The target is bacterial phosphoribosylglycinamide formyltransferase.

Target sequence: MEGSHKTISSAAGLALLHQVRDVCRELPESVEKVDGFGHTTFRVGDKPFVFMGEQADGVSISVKADKETQAFLLEKGPYTRTPYIGQHGWVSVSPPEGVPWEELRELIVEGYGRTAPKRLLKKLLDGGKLSSEGQG

Starting nanobody binder, numbered sequentially along the chain: QVQLVESGGGLVQPGGSLRLSCAASGRALKAIIMNWVRQPPGKGLEWVSGIFKFGGVTTYADSVEGRFTIIRDNDKKMVYLQMTSLKTEDTAVYYCARTGGDLGIIDYEGQGTQVTVSS

A model of the two together, with the target as the first chain:
Amino acid sequence: MEGSHKTISSAAGLALLHQVRDVCRELPESVEKVDGFGHTTFRVGDKPFVFMGEQADGVSISVKADKETQAFLLEKGPYTRTPYIGQHGWVSVSPPEGVPWEELRELIVEGYGRTAPKRLLKKLLDGGKLSSEGQG
Amino acid sequence: QVQLVESGGGLVQPGGSLRLSCAASGRALKAIIMNWVRQPPGKGLEWVSGIFKFGGVTTYADSVEGRFTIIRDNDKKMVYLQMTSLKTEDTAVYYCARTGGDLGIIDYEGQGTQVTVSS
Repeated sequence: MEGSHKTISSAAGLALLHQVRDVCRELPESVEKVDGFGHTTFRVGDKPFVFMGEQADGVSISVKADKETQAFLLEKGPYTRTPYIGQHGWVSVSPPEGVPWEELRELIVEGYGRTAPKRLLKKLLDGGKLSSEGQG
Repeated sequence: QVQLVESGGGLVQPGGSLRLSCAASGRALKAIIMNWVRQPPGKGLEWVSGIFKFGGVTTYADSVEGRFTIIRDNDKKMVYLQMTSLKTEDTAVYYCARTGGDLGIIDYEGQGTQVTVSS
């Protein structure tokens, strides 16, 4: 009965959600799921590595970093420690305006890497298409 | 401009050890995942190992797990492959490669470094 619905409905929030969906589509066995608090989550092995929600002041995104990356992001800004789970390396930004998408994308992929079982990391990398120089 | 430069290869006997180095520059420094791939004589490229930029998350091909260790030093802009218990089947040109843009693509740029495991 936590009565808040954190459905993402704003244009900016939906745009970010589509970007997160696009990167997660490349991540083996990642699953989008609404949790018991109404957050849109992205999970692997039923463990979250991304949370998203939206309230009156805009969309938020939380990502699972390691403790060293967390410390850097908190110092640099505009990230804050995620409530309740921040001791496990989670950081949040709300709203994420001014944070480059490539920075968030990198954090999302690294969060997946920290969370996924080794067999899925191997599937991601061993299944990759090997390409010679020049097209970065 | 080649942004990944491999070194450290050589001739070694079976059971021996080598440490390969990869110097990264430019765009390669931003790679989410750094990899080693190899090309055995007369064969196609095969993926060997990968390491994420932060947190030390690593993964290995079955054929090298337990024998090879990938190491990434972001401060020195280096990736290493510590190879032990080498076998003749490990003979190959080894390339350092990046994953960053399209996660389904692993890009290599350098000339590689030759590892030859022979009696």

All structures and outcomes here are computed predictions, and none rests on a binding measurement.

The first trial changes binder Leu103 to Ser, and predicted affinity falls sharply. Leucine lies against target Glu26 and Val109 and makes a backbone hydrogen bond to Glu26. With serine, the binder cannot be placed reliably, suggesting that a small polar group cannot replace this nonpolar contact. The starting design remains the incumbent.

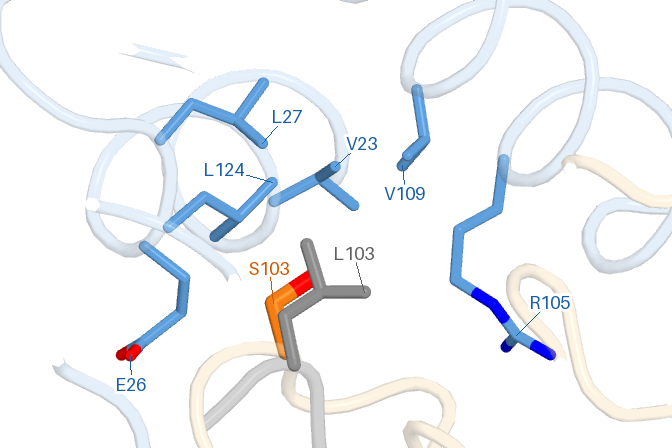
Binder Leu103 to Ser near target Glu26, Leu27 and Val109, with the old side chain gray, the new one orange and target residues blue. Here and below, any dashes link polar atoms that lie close in one sampled model; the description keeps to bonds found in a majority of the models.

Changing binder Gly100 to Leu is strongly disfavored by the calculation. The glycine backbone hydrogen-bonds to target Arg105, whereas the variant has no dependable binding geometry. Leucine may disturb a loop conformation that glycine permits.

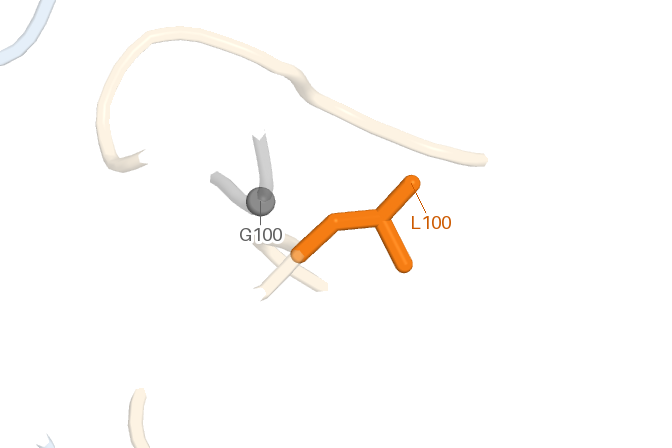
Binder Gly100 to Leu, with no target residue near enough to be drawn.

With the change of binder Ile105 to Val, predicted binding is essentially unchanged. Both side chains only graze target Lys129 and Ser131, so the missing carbon probably matters little. The incumbent keeps isoleucine.

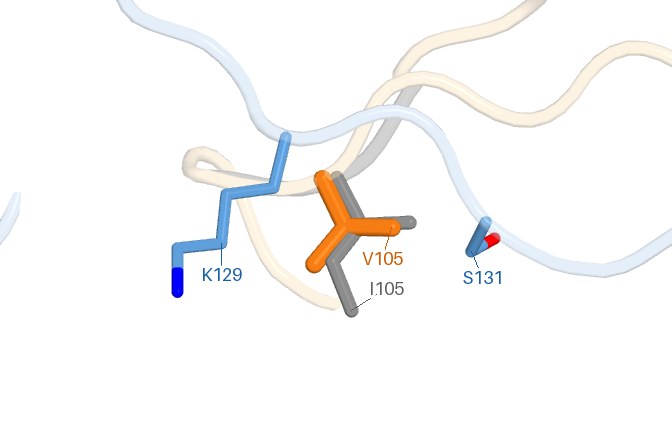
Binder Ile105 to Val beside target Lys129 and Ser131.

Binder Leu103 to His underperforms by a wide margin in silico. Leucine's contacts with target Glu26 and Val109 give way to an uncertain placement of the binder. Since both serine and the larger histidine fare badly, the site appears to need aliphatic character and not merely bulk.

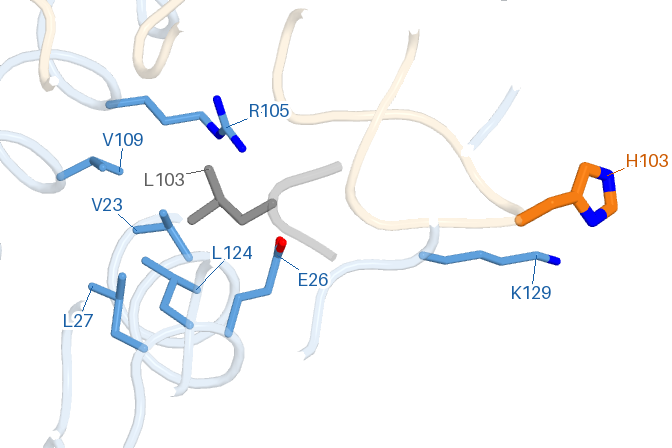
Binder Leu103 to His, overlaid on the incumbent's pose, among target Glu26, Leu27, Val109 and Leu124.

Changing binder Gly101 to Pro leaves predicted affinity about level, and the change is not kept. The backbone hydrogen bond to target Arg105 survives, which suggests that this position does not depend on glycine's flexibility.

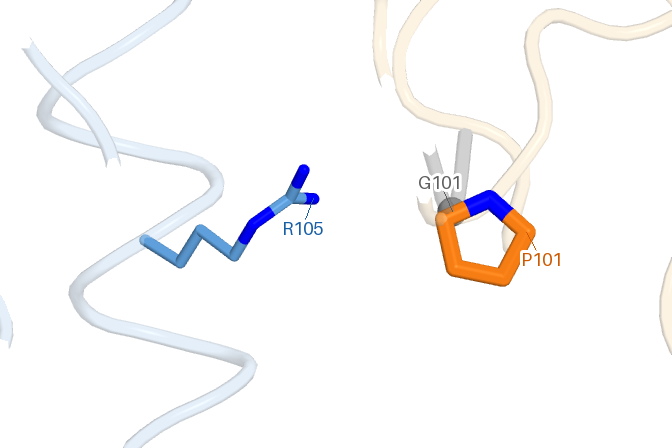
Binder Gly101 to Pro beside target Arg105.

Changing binder Gly101 to Arg raises predicted affinity. Arginine retains the backbone bond to target Arg105 and adds a salt bridge to target Glu102, a plausible source of the gain because neither glycine nor proline offers a charge. Elsewhere, binder Phe54 gains contact with target Glu106 and Leu107, and binder Gly55 forms a backbone hydrogen bond to target Glu110. This variant becomes the incumbent.

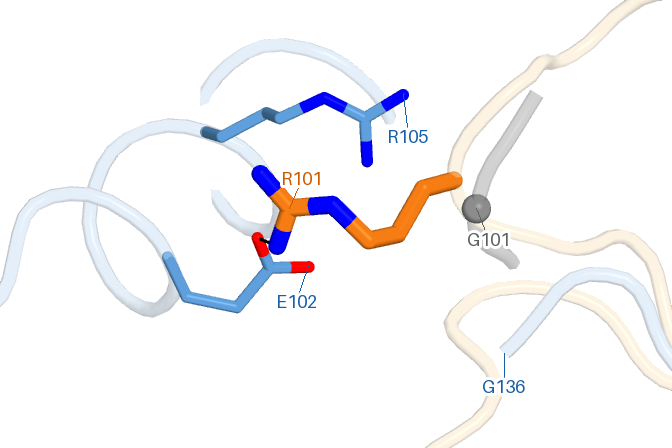
Binder Gly101 to Arg with target Glu102 and Arg105.

Binder Phe54 to Leu is favored by the calculation. Phenylalanine touches target Thr69, Glu106, Leu107 and Glu110. Leucine keeps only the packing and backbone hydrogen bond with Glu110, but adds a backbone bond to target Arg114. Binder Lys53 gains a backbone bond to Glu110 as binder Gly55 and Gly56 lose theirs, and binder Arg101 settles against target Glu102 and Arg105. The smaller side chain may let the loop seat better despite touching less of the target. Leu54 joins Arg101 in the incumbent.

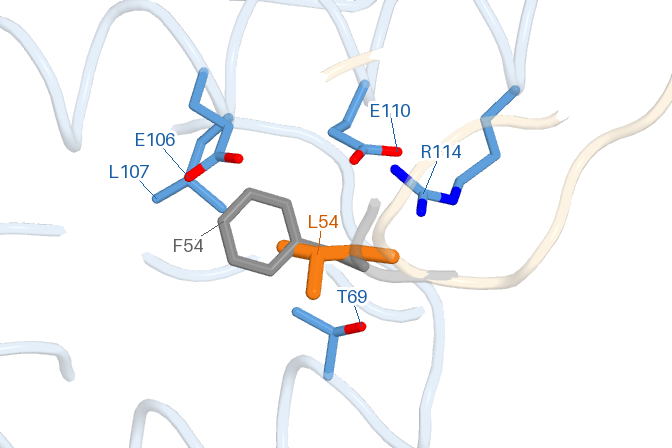
Binder Phe54 to Leu among target Thr69, Glu106, Leu107, Glu110 and Arg114.

The next trial changes binder Phe52 to Tyr, and predicted binding is greatly reduced. Phenylalanine rests on target Val109, Glu110, Gly113 and Leu121, while the tyrosine variant yields no trustworthy complex. The added hydroxyl probably finds too little room, or no polar partner, in this largely nonpolar patch.

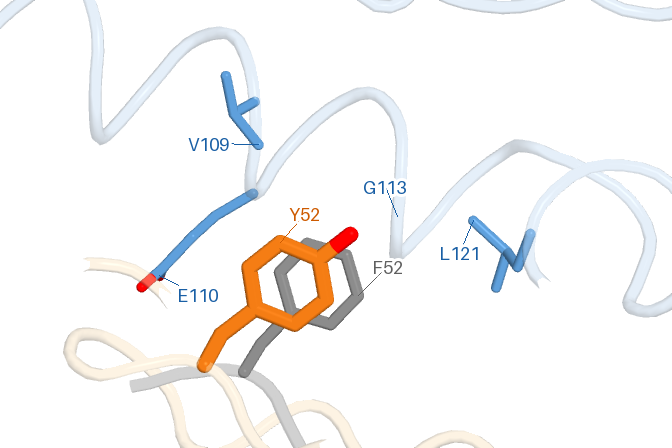
Binder Phe52 to Tyr against target Val109, Glu110, Gly113 and Leu121.

Binder Leu54 to Arg performs on a par with the incumbent in silico. Arginine still lies against target Glu110 and forms salt bridges with it and target Glu106. However, leucine's backbone bonds to target Glu110 and Arg114 disappear, as does that of binder Lys53 to Glu110. The gains and losses may cancel, and leucine stays.

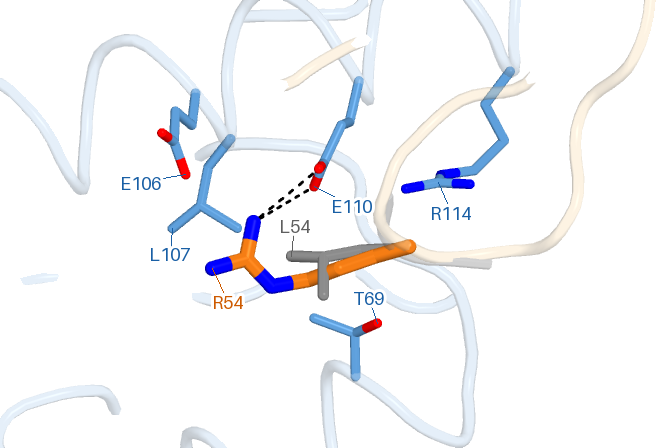
Binder Leu54 to Arg near target Glu106, Glu110 and Arg114.

On changing binder Leu54 to Asp, predicted affinity falls. Aspartate pairs with target Arg114, but it sits near the like charge of target Asp66 and gives up leucine's contacts with target Glu110. A single salt bridge seems not to repay the cost of placing an acid in this acidic neighborhood.

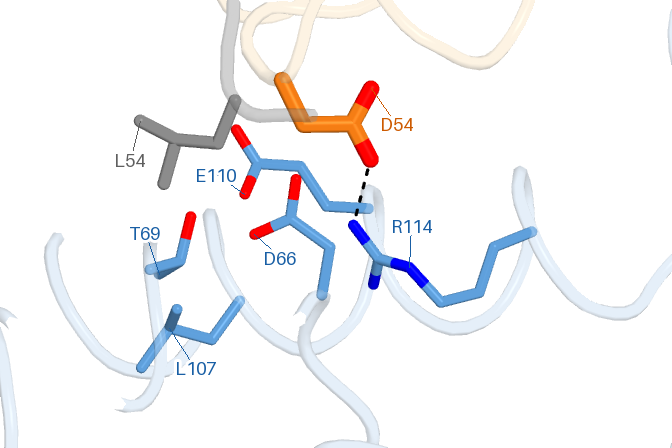
Binder Leu54 to Asp near target Asp66, Glu110 and Arg114.

Binder Lys53 to Glu is heavily disfavored by the calculation. The backbone hydrogen bond to target Glu110 persists, but the salt bridge to target Glu106 is lost. That loss is the likely cause, perhaps compounded by bringing negative charge toward an acidic helix face.

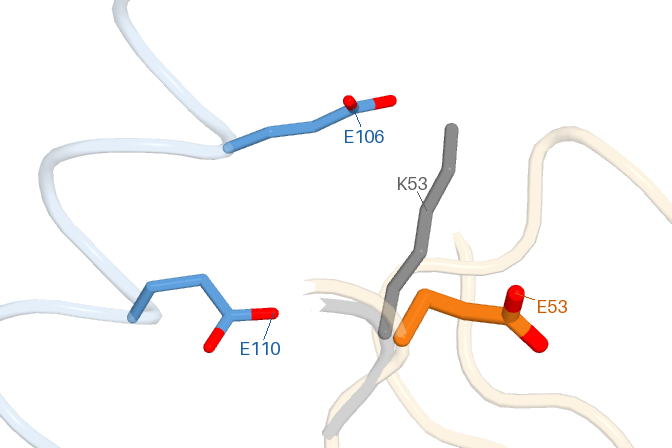
Binder Lys53 to Glu with target Glu106 and Glu110.

Changing binder Lys53 to Tyr lowers predicted affinity steeply. Tyrosine likewise keeps the backbone bond to target Glu110 without the salt bridge to target Glu106. Because a neutral replacement is also costly, the missing positive charge explains both results better than repulsion alone.

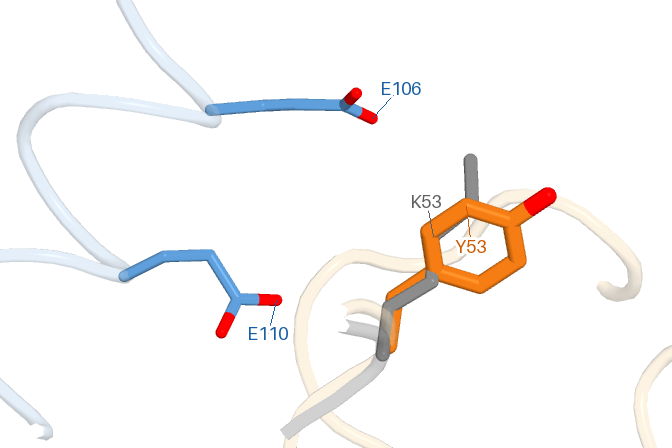
Binder Lys53 to Tyr with target Glu106 and Glu110.

With the change of binder Leu54 to Ile, predicted binding is much reduced. Isoleucine preserves the contacts with target Glu110, loses the backbone bond to target Arg114 and touches target Thr69, as phenylalanine does. Branching close to the backbone may shift the loop, although the contacts do not account for the size of the penalty.

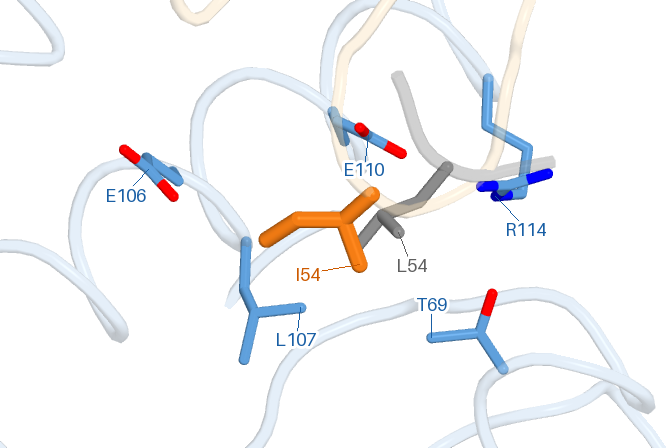
Binder Leu54 to Ile near target Thr69, Glu110 and Arg114.

Binder Ile106 to Phe substantially underperforms in silico. Both residues contact target Leu125 and Leu130 and pair backbone to backbone with target Lys129 and Ser131, and the ring also reaches target Gly128. These local contacts do not explain the drop. Binder Arg101 loses its packing against target Glu102 and Arg105, so the extra bulk may displace another part of the loop.

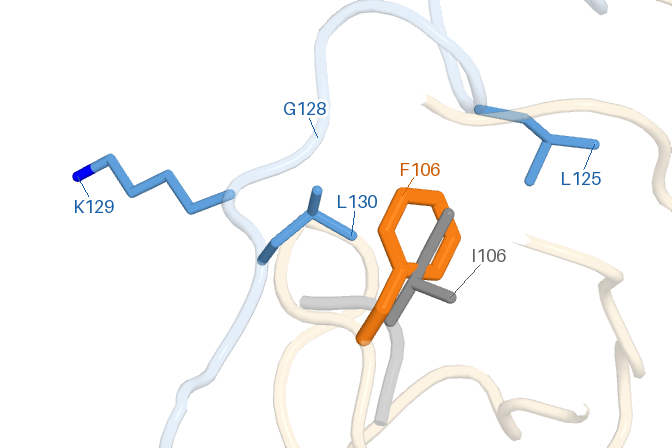
Binder Ile106 to Phe beside target Leu125, Gly128, Lys129 and Leu130.

Changing binder Gly55 to Ser improves predicted binding. Glycine makes only glancing contact with target Asp66, Thr69 and Arg114. Serine hydrogen-bonds to target Glu110 through both backbone and side chain and rests against Arg114, while binder Leu54 gains contact with target Glu106. The small hydroxyl donor probably helps fasten the loop to the carboxylate. Ser55 is carried into the incumbent.

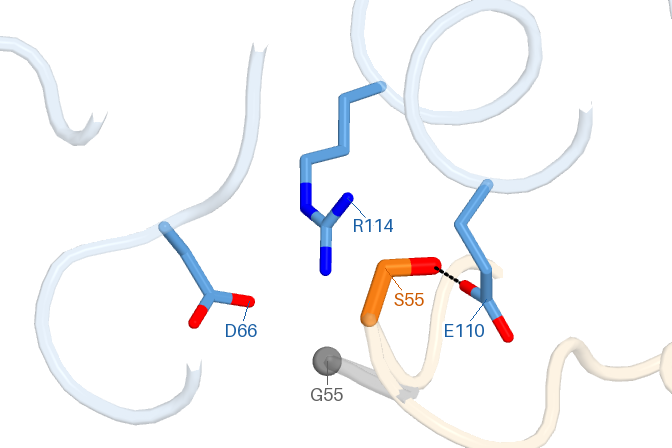
Binder Gly55 to Ser with target Asp66, Glu110 and Arg114.

Binder Phe52 to Leu causes a large fall in predicted affinity. Leucine reaches only target Gly113, giving up the ring's contacts with target Val109, Glu110 and Leu121. Together with the tyrosine result, this suggests that the patch needs a broad, wholly nonpolar ring. The incumbent retains Phe52.

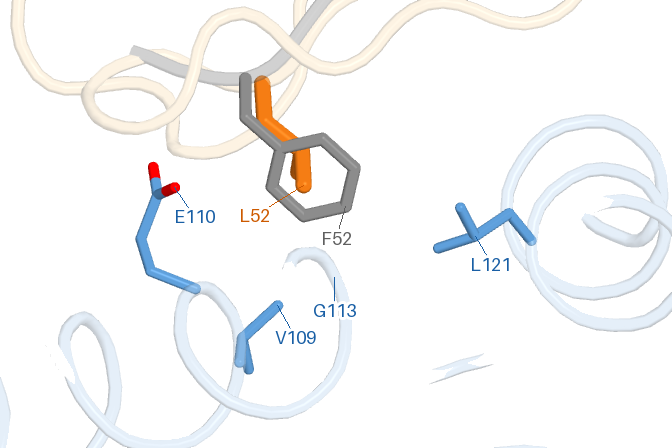
Binder Phe52 to Leu against target Val109, Glu110, Gly113 and Leu121.

The best design overall combines Phe54 to Leu, Gly55 to Ser and Gly101 to Arg. It far outperforms the starting nanobody in silico, and its interface is predicted with confidence.

Final sequence: QVQLVESGGGLVQPGGSLRLSCAASGRALKAIIMNWVRQPPGKGLEWVSGIFKLSGVTTYADSVEGRFTIIRDNDKKMVYLQMTSLKTEDTAVYYCARTGRDLGIIDYEGQGTQVTVSS

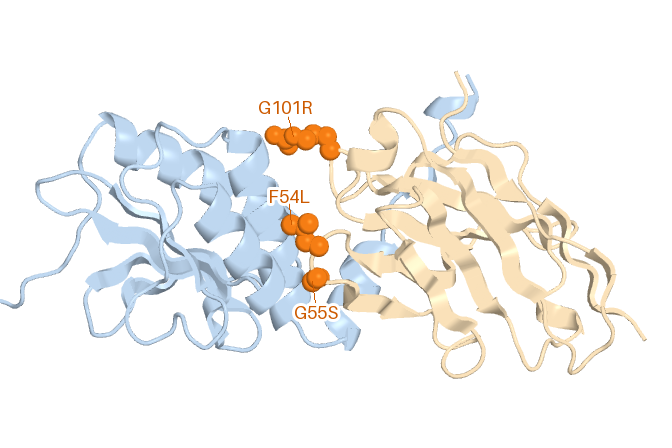
The final complex, with the target pale blue, the binder pale orange and the side chains that differ from the start as orange spheres.

Against this target, the predictions favor closely fitted nonpolar side chains at binder positions 52, 103 and 106. Phenylalanine at 52 covers target Val109, Gly113 and Leu121, and leucine at 103 meets target Glu26, Leu27 and Val109. Isoleucine at 106 contacts target Leu125 and Leu130 while its backbone pairs with the target strand. The target's acidic helix face is best matched by positive charges and hydrogen-bond donors on the binder: Arg101 for target Glu102, Lys53 for target Glu106 and Ser55 for target Glu110. Binder position 54 accepts leucine or arginine, and position 105 tolerates isoleucine or valine.

The calculations disfavor serine or histidine at binder position 103, a hydroxylated or smaller side chain at 52, and loss of the positive charge at 53. They also argue against aspartate, isoleucine or phenylalanine at 54, phenylalanine at 106, and leucine in place of Gly100.